Client: What surface of the target does this antibody cover?

Consultant: The target is the flagellar export protein FliJ from Aliiroseovarius, and the antibody Fv covers two helical stretches. The light chain lies over a largely hydrophobic patch near the N-terminus, and the heavy chain meets a more charged patch further along. All structures and binding outcomes here are computed, and none has been measured.

Client: Here are the starting sequences.

Target: MKKQLQQLGEVSNMILDLKLADLQTVAQQIGALQAENQKVRRDQERRVHELGQTEMPDLAQYAGQDERWNAWVQTKIKARNIELAKLSAEREDRMAAARTAMGRAEVIKSLLKKKSI

Antibody: VH: DVQLQESGPSLVKPSQTLSLTCSVTGDSITRKYWSWIRKFPGNRLEYMGYVSTVGLSSYNPSLKSRISITRDTSKNQYYLDLNSVTTEDTATYYCANDDGDYWGQGTLVTVSA VL: DIVLTQSPATLSVTPGNSVSLSCRASQSIKLALHWYQQKSHESPRLLIKYALLRESGIPSRFRGRGRGTRFRLSINSVETEDFGMYFCQQVMRQNRTFGGGTKLEIK

The two are predicted to dock like this:
Amino acid sequence: MKKQLQQLGEVSNMILDLKLADLQTVAQQIGALQAENQKVRRDQERRVHELGQTEMPDLAQYAGQDERWNAWVQTKIKARNIELAKLSAEREDRMAAARTAMGRAEVIKSLLKKKSI
Amino acid sequence: DVQLQESGPSLVKPSQTLSLTCSVTGDSITRKYWSWIRKFPGNRLEYMGYVSTVGLSSYNPSLKSRISITRDTSKNQYYLDLNSVTTEDTATYYCANDDGDYWGQGTLVTVSA
Amino acid sequence: DIVLTQSPATLSVTPGNSVSLSCRASQSIKLALHWYQQKSHESPRLLIKYALLRESGIPSRFRGRGRGTRFRLSINSVETEDFGMYFCQQVMRQNRTFGGGTKLEIK
Repeated sequence: MKKQLQQLGEVSNMILDLKLADLQTVAQQIGALQAENQKVRRDQERRVHELGQTEMPDLAQYAGQDERWNAWVQTKIKARNIELAKLSAEREDRMAAARTAMGRAEVIKSLLKKKSI
Repeated sequence: DVQLQESGPSLVKPSQTLSLTCSVTGDSITRKYWSWIRKFPGNRLEYMGYVSTVGLSSYNPSLKSRISITRDTSKNQYYLDLNSVTTEDTATYYCANDDGDYWGQGTLVTVSA
Repeated sequence: DIVLTQSPATLSVTPGNSVSLSCRASQSIKLALHWYQQKSHESPRLLIKYALLRESGIPSRFRGRGRGTRFRLSINSVETEDFGMYFCQQVMRQNRTFGGGTKLEIK
């Protein structure tokens, strides 16, 4: 009776730890993708600044190159934002799983405390 | 109450892509993680990967260059694509939920010239 | 990745006797280990979750124990229906690797 409750307590705590680790993993993935978007935006800003500091003998050619560069940049950001949205939904699922695991672990902890007299 | 059924070809030629479908009934595929596992001749099991509740996949590193696991939530199905197969990919392929509670019956895929 | 080593590879037993199957992890996986049975021409069947928790409908003669890197599955008084393959699986990492299996066969 008490040994089975202790086993259930050990397993419930381990499940909580796994759910928290899963949550941390998703949070790190989100941060990495956000950092990649920030890097691309900084590179875009630097490119615009550098082009503005150069004499351009064919402005029409540079305008066409800049438009294609910006389209490529927007394609990259759009793809990452789609993945970020999926990861954000997964993070909410993992948060809910972690809250459920925490509640179960607390119930078992309370029952074990009651039995320890 | 949850049931899984593998479907696809039983024979694939080397260098081709092995494509399998798992049809899930009794639950929405958006509520669980779903995996593919295969059993080689000689009774060795290999975990291949999963697709998450939001459609993101994770793969066995040994297969990462040639595996894809995807899903179609409107059909309640998920899929395995394994590229550039060799005779060493001959196995019984299982779909399962990633917790291991529910398994398909398995489908034997033979890779032979 | 985490490697699981099962021993023995084959275990011959007379029905009625008890056996113990071993699974060893290359690094600590705490309690994150599942045990499966697979009989000929059947899908794997989950026996034990998280090293210790017997699944619903699994006979009480099956008992899991261990933690960290060393795990055992005990079968008290083996019955003829118990013969087949037994696998451990670690569930600590996303690549949920299996052990090589132990074949339980009639002596």

Consultant: H: and L: mark the heavy and light chains, and residues without a prefix belong to FliJ. Numbering is sequential along each chain, with no antibody scheme applied.

Client: In CDR-H2, H:L56 rests against K86 and L87. Should H:L56Y be considered a downgrade from the start?

Consultant: No, it is a predicted upgrade and becomes the running best. The tyrosine touches L87 and E90, though that shift alone doesn't establish why it does better.

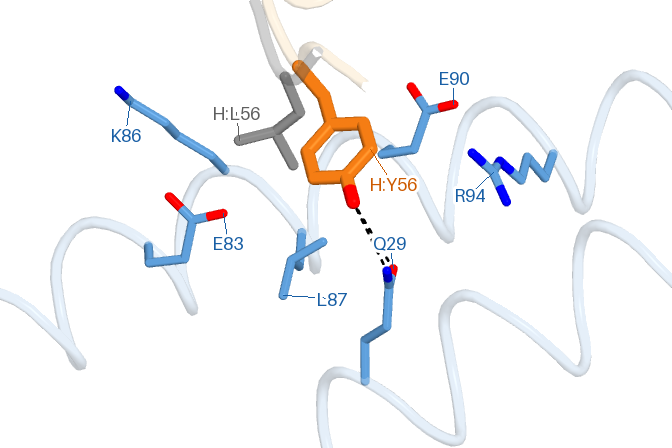
H:L56Y near K86, L87 and E90, with the old side chain gray, the new one orange and target residues blue. Only one of the repeated predictions is pictured each time, with dashes for its possible hydrogen bonds; the description keeps to bonds found in a majority of the models.

Client: L:L31, in CDR-L1, touches E10 and V11. In what direction, if any, would L:L31W move binding?

Consultant: Sharply downward in the prediction. Tryptophan also reaches M14, while L:L53 loses V11. The double ring may be too bulky to sit comfortably here.

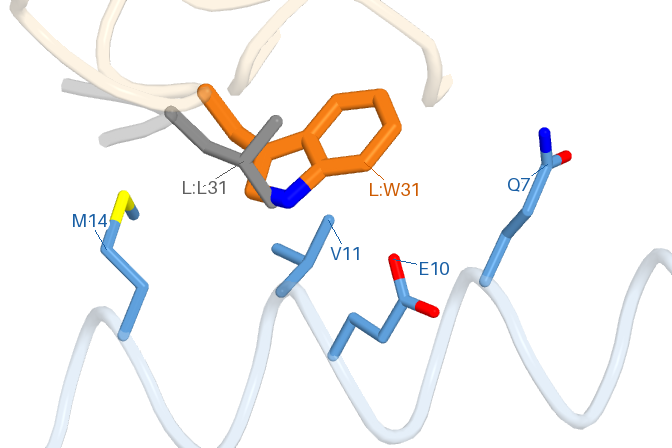
L:L31W beside E10, V11 and M14.

Client: I only have budget for variants that improve binding. Does H:Y56D qualify, replacing the ring against L87 and E90?

Consultant: It doesn't; predicted binding falls steeply, and the complex cannot be placed reliably. A negative charge so near E83 and E90 is probably repelled.

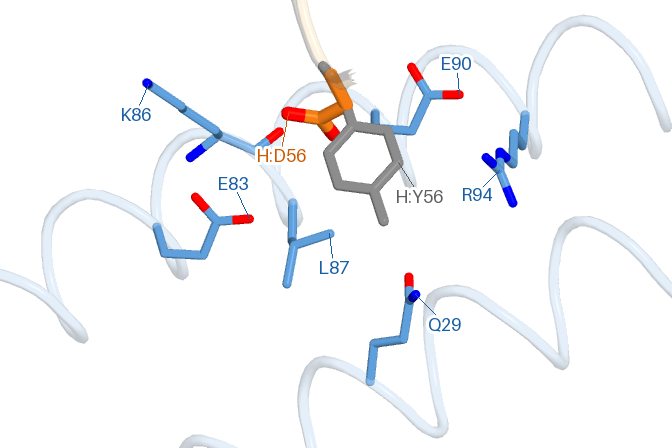
H:Y56D laid onto the earlier design's pose, near E83, L87 and E90.

Client: L:Y50, in CDR-L2, covers V11, M14 and I15. Is L:Y50E a step down from the running best?

Consultant: Yes, a large predicted one, again with no trustworthy arrangement of the complex. Glutamate would put a charge against three nonpolar side chains, which likely need the ring's broad surface.

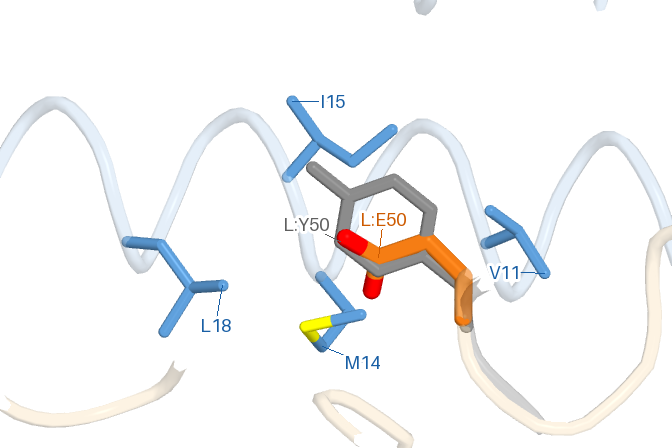
L:Y50E laid onto the earlier design's pose, facing V11, M14 and I15.

Client: H:T53, in CDR-H2, hydrogen-bonds to D93. Which way does H:T53R take binding?

Consultant: Upward, as modelled. Arginine lies against D93 and forms a salt bridge with it, and that charge pairing plausibly explains the gain. The running best now carries H:L56Y/H:T53R.

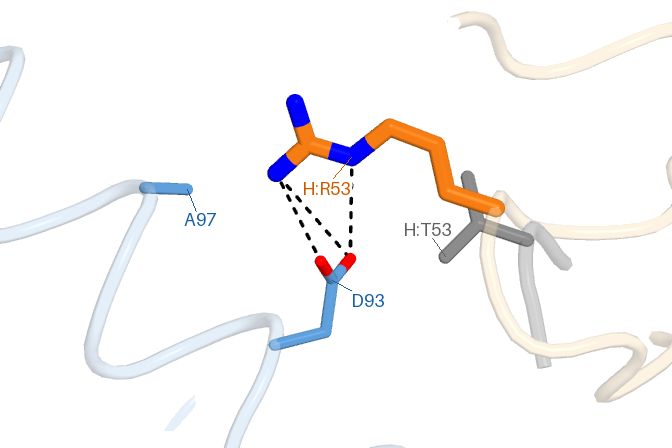
H:T53R near D93 and A97.

Client: Nearby, H:S57 has no lasting contact with FliJ. Does H:S57T earn a place in my budget?

Consultant: It doesn't; predicted binding is flat. Threonine stays clear of the target too. A hydrogen bond appears elsewhere, between L:Q94 and D22, without evident benefit.

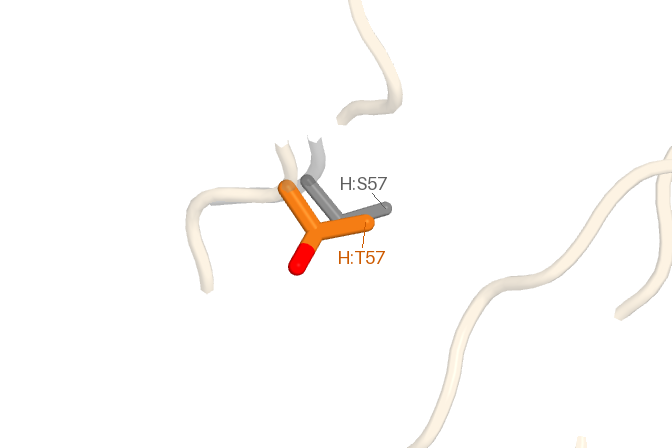
H:S57T, with no target residue close enough to draw.

Client: L:M92, in CDR-L3, leans on L18. Would L:M92Y be a downgrade?

Consultant: No, essentially a lateral move in the prediction. Tyrosine keeps the L18 contact, and H:Y33 picks up a hydrogen bond to D93. Either side chain seems to cover the leucine adequately.

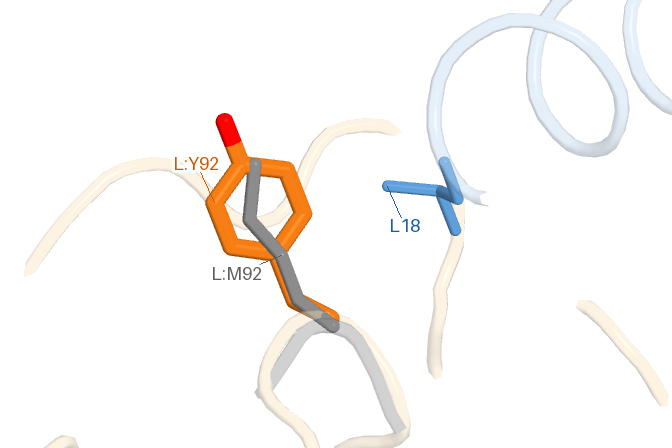
L:M92Y next to L18.

Client: Back at L:L31, against E10 and V11, where does L:L31Y send binding?

Consultant: Nowhere; it is expected to stay put. Tyrosine keeps both contacts, hydrogen-bonds to E10 and reaches M14. Elsewhere, H:Y33 bonds to D93 and L:L53 loses V11. That loss also occurs with tryptophan, so the larger ring's size or shape is the likelier cause of its penalty.

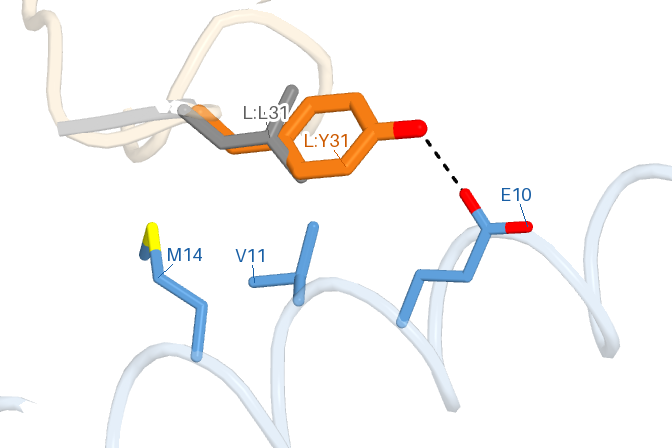
L:L31Y beside E10, V11 and M14.

Client: L:L53, in CDR-L2, touches L8 and V11. Is L:L53I an improvement worth funding?

Consultant: No, computed binding is level. Isoleucine keeps V11 and lets go of L8, suggesting that the L8 contact contributes little.

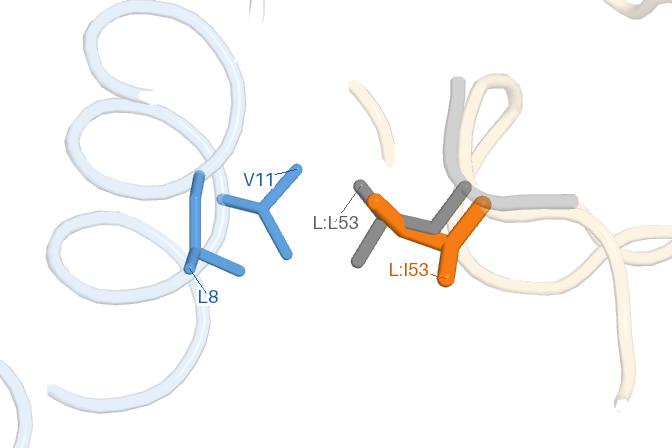
L:L53I near L8 and V11.

Client: H:Y56 still sits against L87 and E90. Does the reversion H:Y56L set us back?

Consultant: No, it is predicted to do about as well. Leucine now touches the same two residues. Tyrosine's earlier advantage doesn't show with H:R53 present, perhaps because the salt bridge steadies the loop. The running best keeps tyrosine.

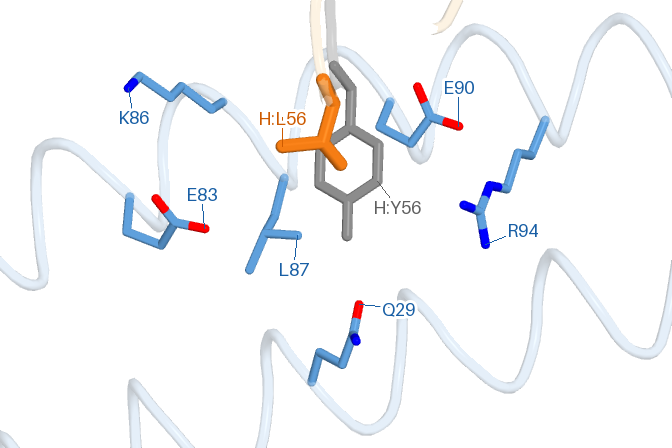
H:Y56L near L87 and E90.

Client: What direction does binding take with L:L53Y, replacing the leucine on L8 and V11?

Consultant: None, by the prediction. Tyrosine holds V11 and hydrogen-bonds to the backbone of L8, while L:Q94 settles against D22 with a hydrogen bond. Leucine, isoleucine and tyrosine all reach V11, which may be all this position needs.

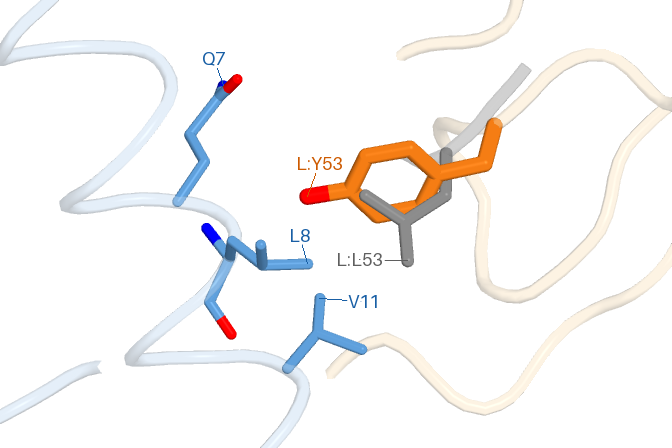
L:L53Y near Q7, L8 and V11.

Client: Does H:Y56Q, giving up the ring on L87 and E90, qualify as an improvement?

Consultant: It doesn't; modelled binding holds steady. Glutamine touches K86 instead, so the ring's contacts look dispensable in this design.

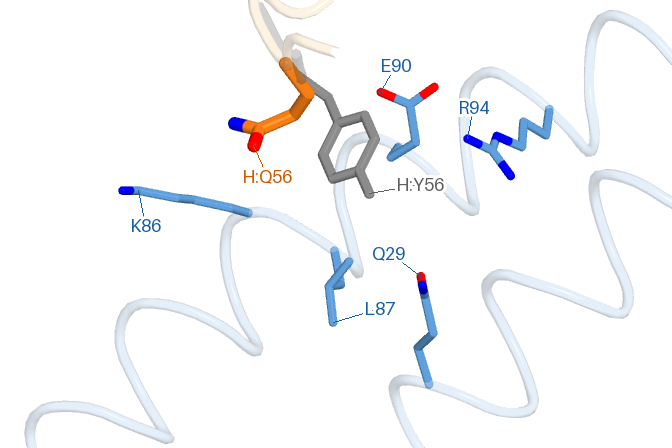
H:Y56Q near K86, L87 and E90.

Client: L:A32, in CDR-L1, sits against M14. Should I count L:A32V as a downgrade?

Consultant: Yes, predicted binding drops. Valine touches M14 and L18, but L:L31 loses V11 and L:L53 loses L8. The branched side chain may push the helix away from its neighbors.

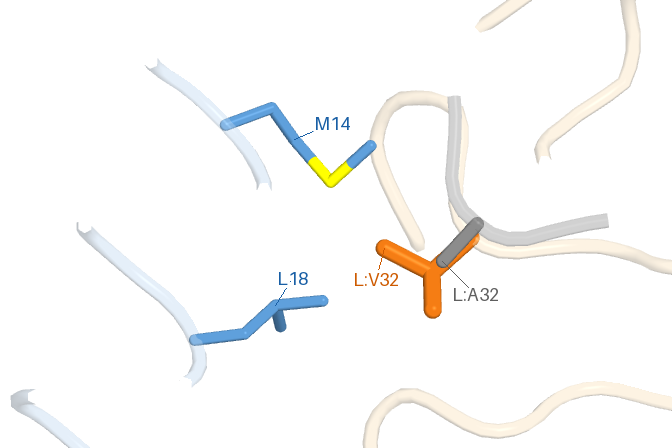
L:A32V facing M14 and L18.

Client: L:L52, in CDR-L2, touches Q7. How would L:L52I shift binding?

Consultant: It stays put in the model. Isoleucine keeps Q7 and adds V11, which is already well covered and may have little more to offer.

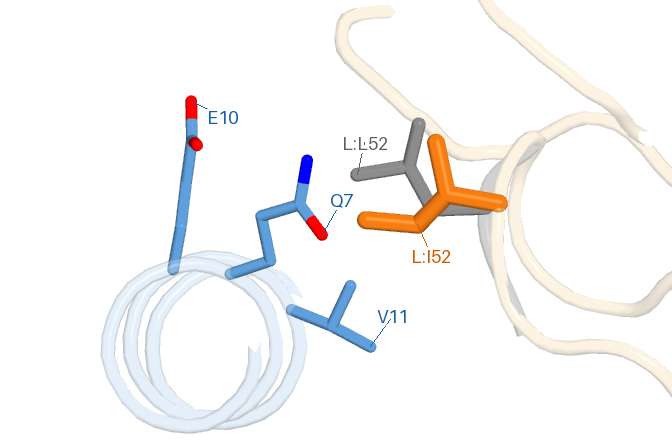
L:L52I near Q7, E10 and V11.

Client: L:Q94, in CDR-L3, only grazes D22 and R94. Does L:Q94E merit the budget?

Consultant: It doesn't; expected binding is flat. Glutamate forms a salt bridge with R94 but also sits near the negative D22, so attraction and repulsion may cancel. H:Y56 also gains a hydrogen bond to Q29.

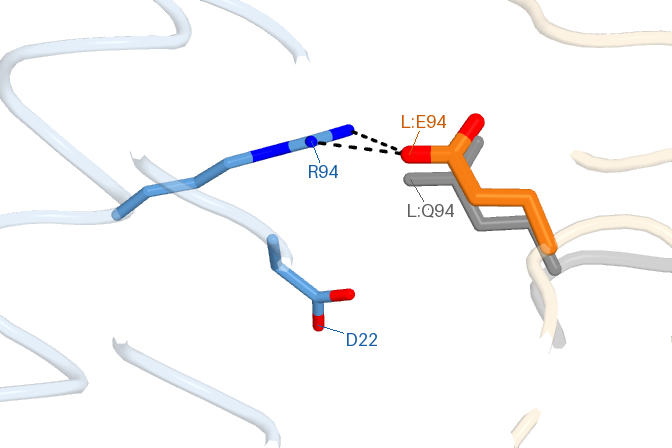
L:Q94E between D22 and R94.

Client: H:Y33, in CDR-H1, hydrogen-bonds to E90. Is H:Y33V worse than the running best?

Consultant: No, the prediction puts them about even. Valine makes no lasting contact with FliJ, so that hydrogen bond apparently matters little.

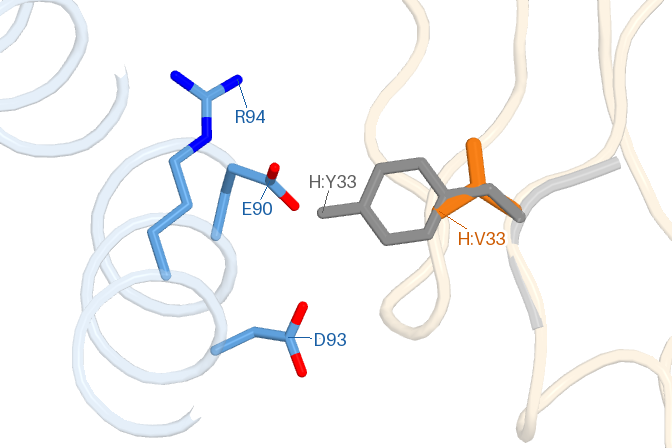
H:Y33V near E90, D93 and R94.

Client: H:S52, in CDR-H2, also hydrogen-bonds to E90. Which way does H:S52F move binding?

Consultant: Far downward, as computed. Phenylalanine presses against E90 and D93, while H:V54 loses D93 and H:Y56 loses E90; L:L52 gains V11. A bulky nonpolar ring against two acids probably disturbs the loop's fit.

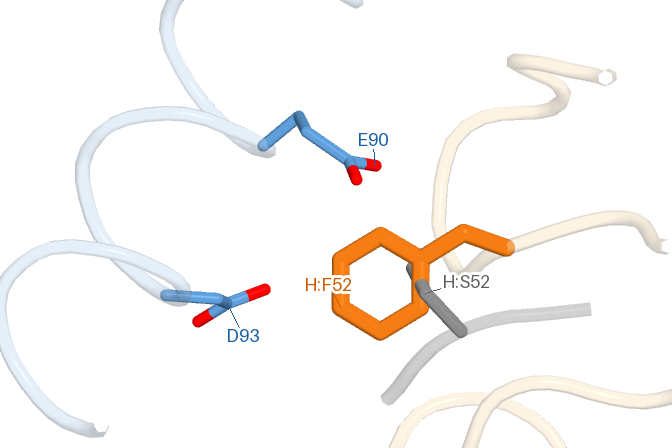
H:S52F against E90 and D93.

Client: And does H:Y56S, shrinking the side chain on L87 and E90, qualify for funding?

Consultant: It doesn't; predicted binding is about unchanged. Serine only brushes E90. H:Y33 and H:S52 both lose their hydrogen bonds to E90, while H:Y33 bonds to D93 and H:R53 to its backbone. Those new bonds may compensate, and the result suggests that H:S52F suffers more from bulk than from its lost bond.

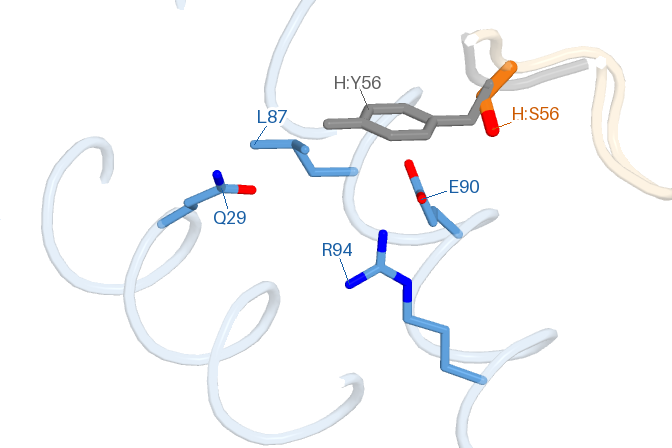
H:Y56S near L87, E90 and R94.

Client: Which design comes out best overall?

Consultant: The one carrying H:L56Y/H:T53R. It is predicted to bind far better than the start, with moderate confidence in the modelled interface.

Final sequence: VH: DVQLQESGPSLVKPSQTLSLTCSVTGDSITRKYWSWIRKFPGNRLEYMGYVSRVGYSSYNPSLKSRISITRDTSKNQYYLDLNSVTTEDTATYYCANDDGDYWGQGTLVTVSA VL: DIVLTQSPATLSVTPGNSVSLSCRASQSIKLALHWYQQKSHESPRLLIKYALLRESGIPSRFRGRGRGTRFRLSINSVETEDFGMYFCQQVMRQNRTFGGGTKLEIK

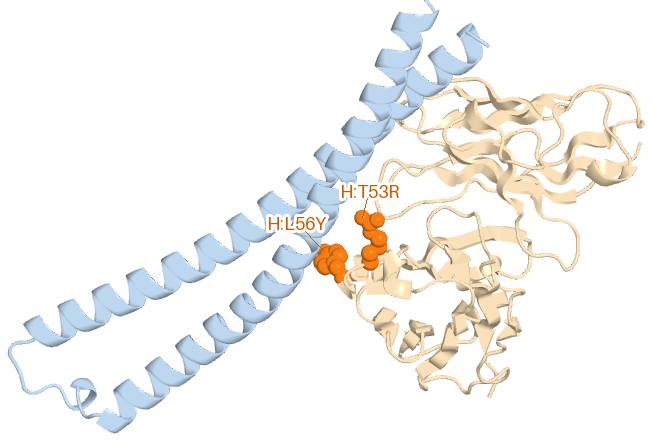
The whole final complex, with FliJ pale blue, the antibody pale orange and the side chains changed from the start as orange spheres.

Client: What does FliJ want from a binder, then?

Consultant: On the N-terminal helix, the predictions favor nonpolar cover for V11, M14, I15 and L18. That means keeping the ring of L:Y50, a small residue at L:32, and leucine or tyrosine at L:31. L:52, L:53 and L:92 accept the other hydrophobic side chains tried. L:R67 pairs with E10, though no variant tests its worth.

On the acidic patch, they favor arginine at H:53 opposite D93 and a small residue at H:52. With that arginine present, H:56 accepts tyrosine, leucine, glutamine or serine, and single hydrogen bonds to E90 seem expendable. They disfavor an acid at H:56 or L:50, and added bulk in the form of H:S52F, L:L31W or L:A32V.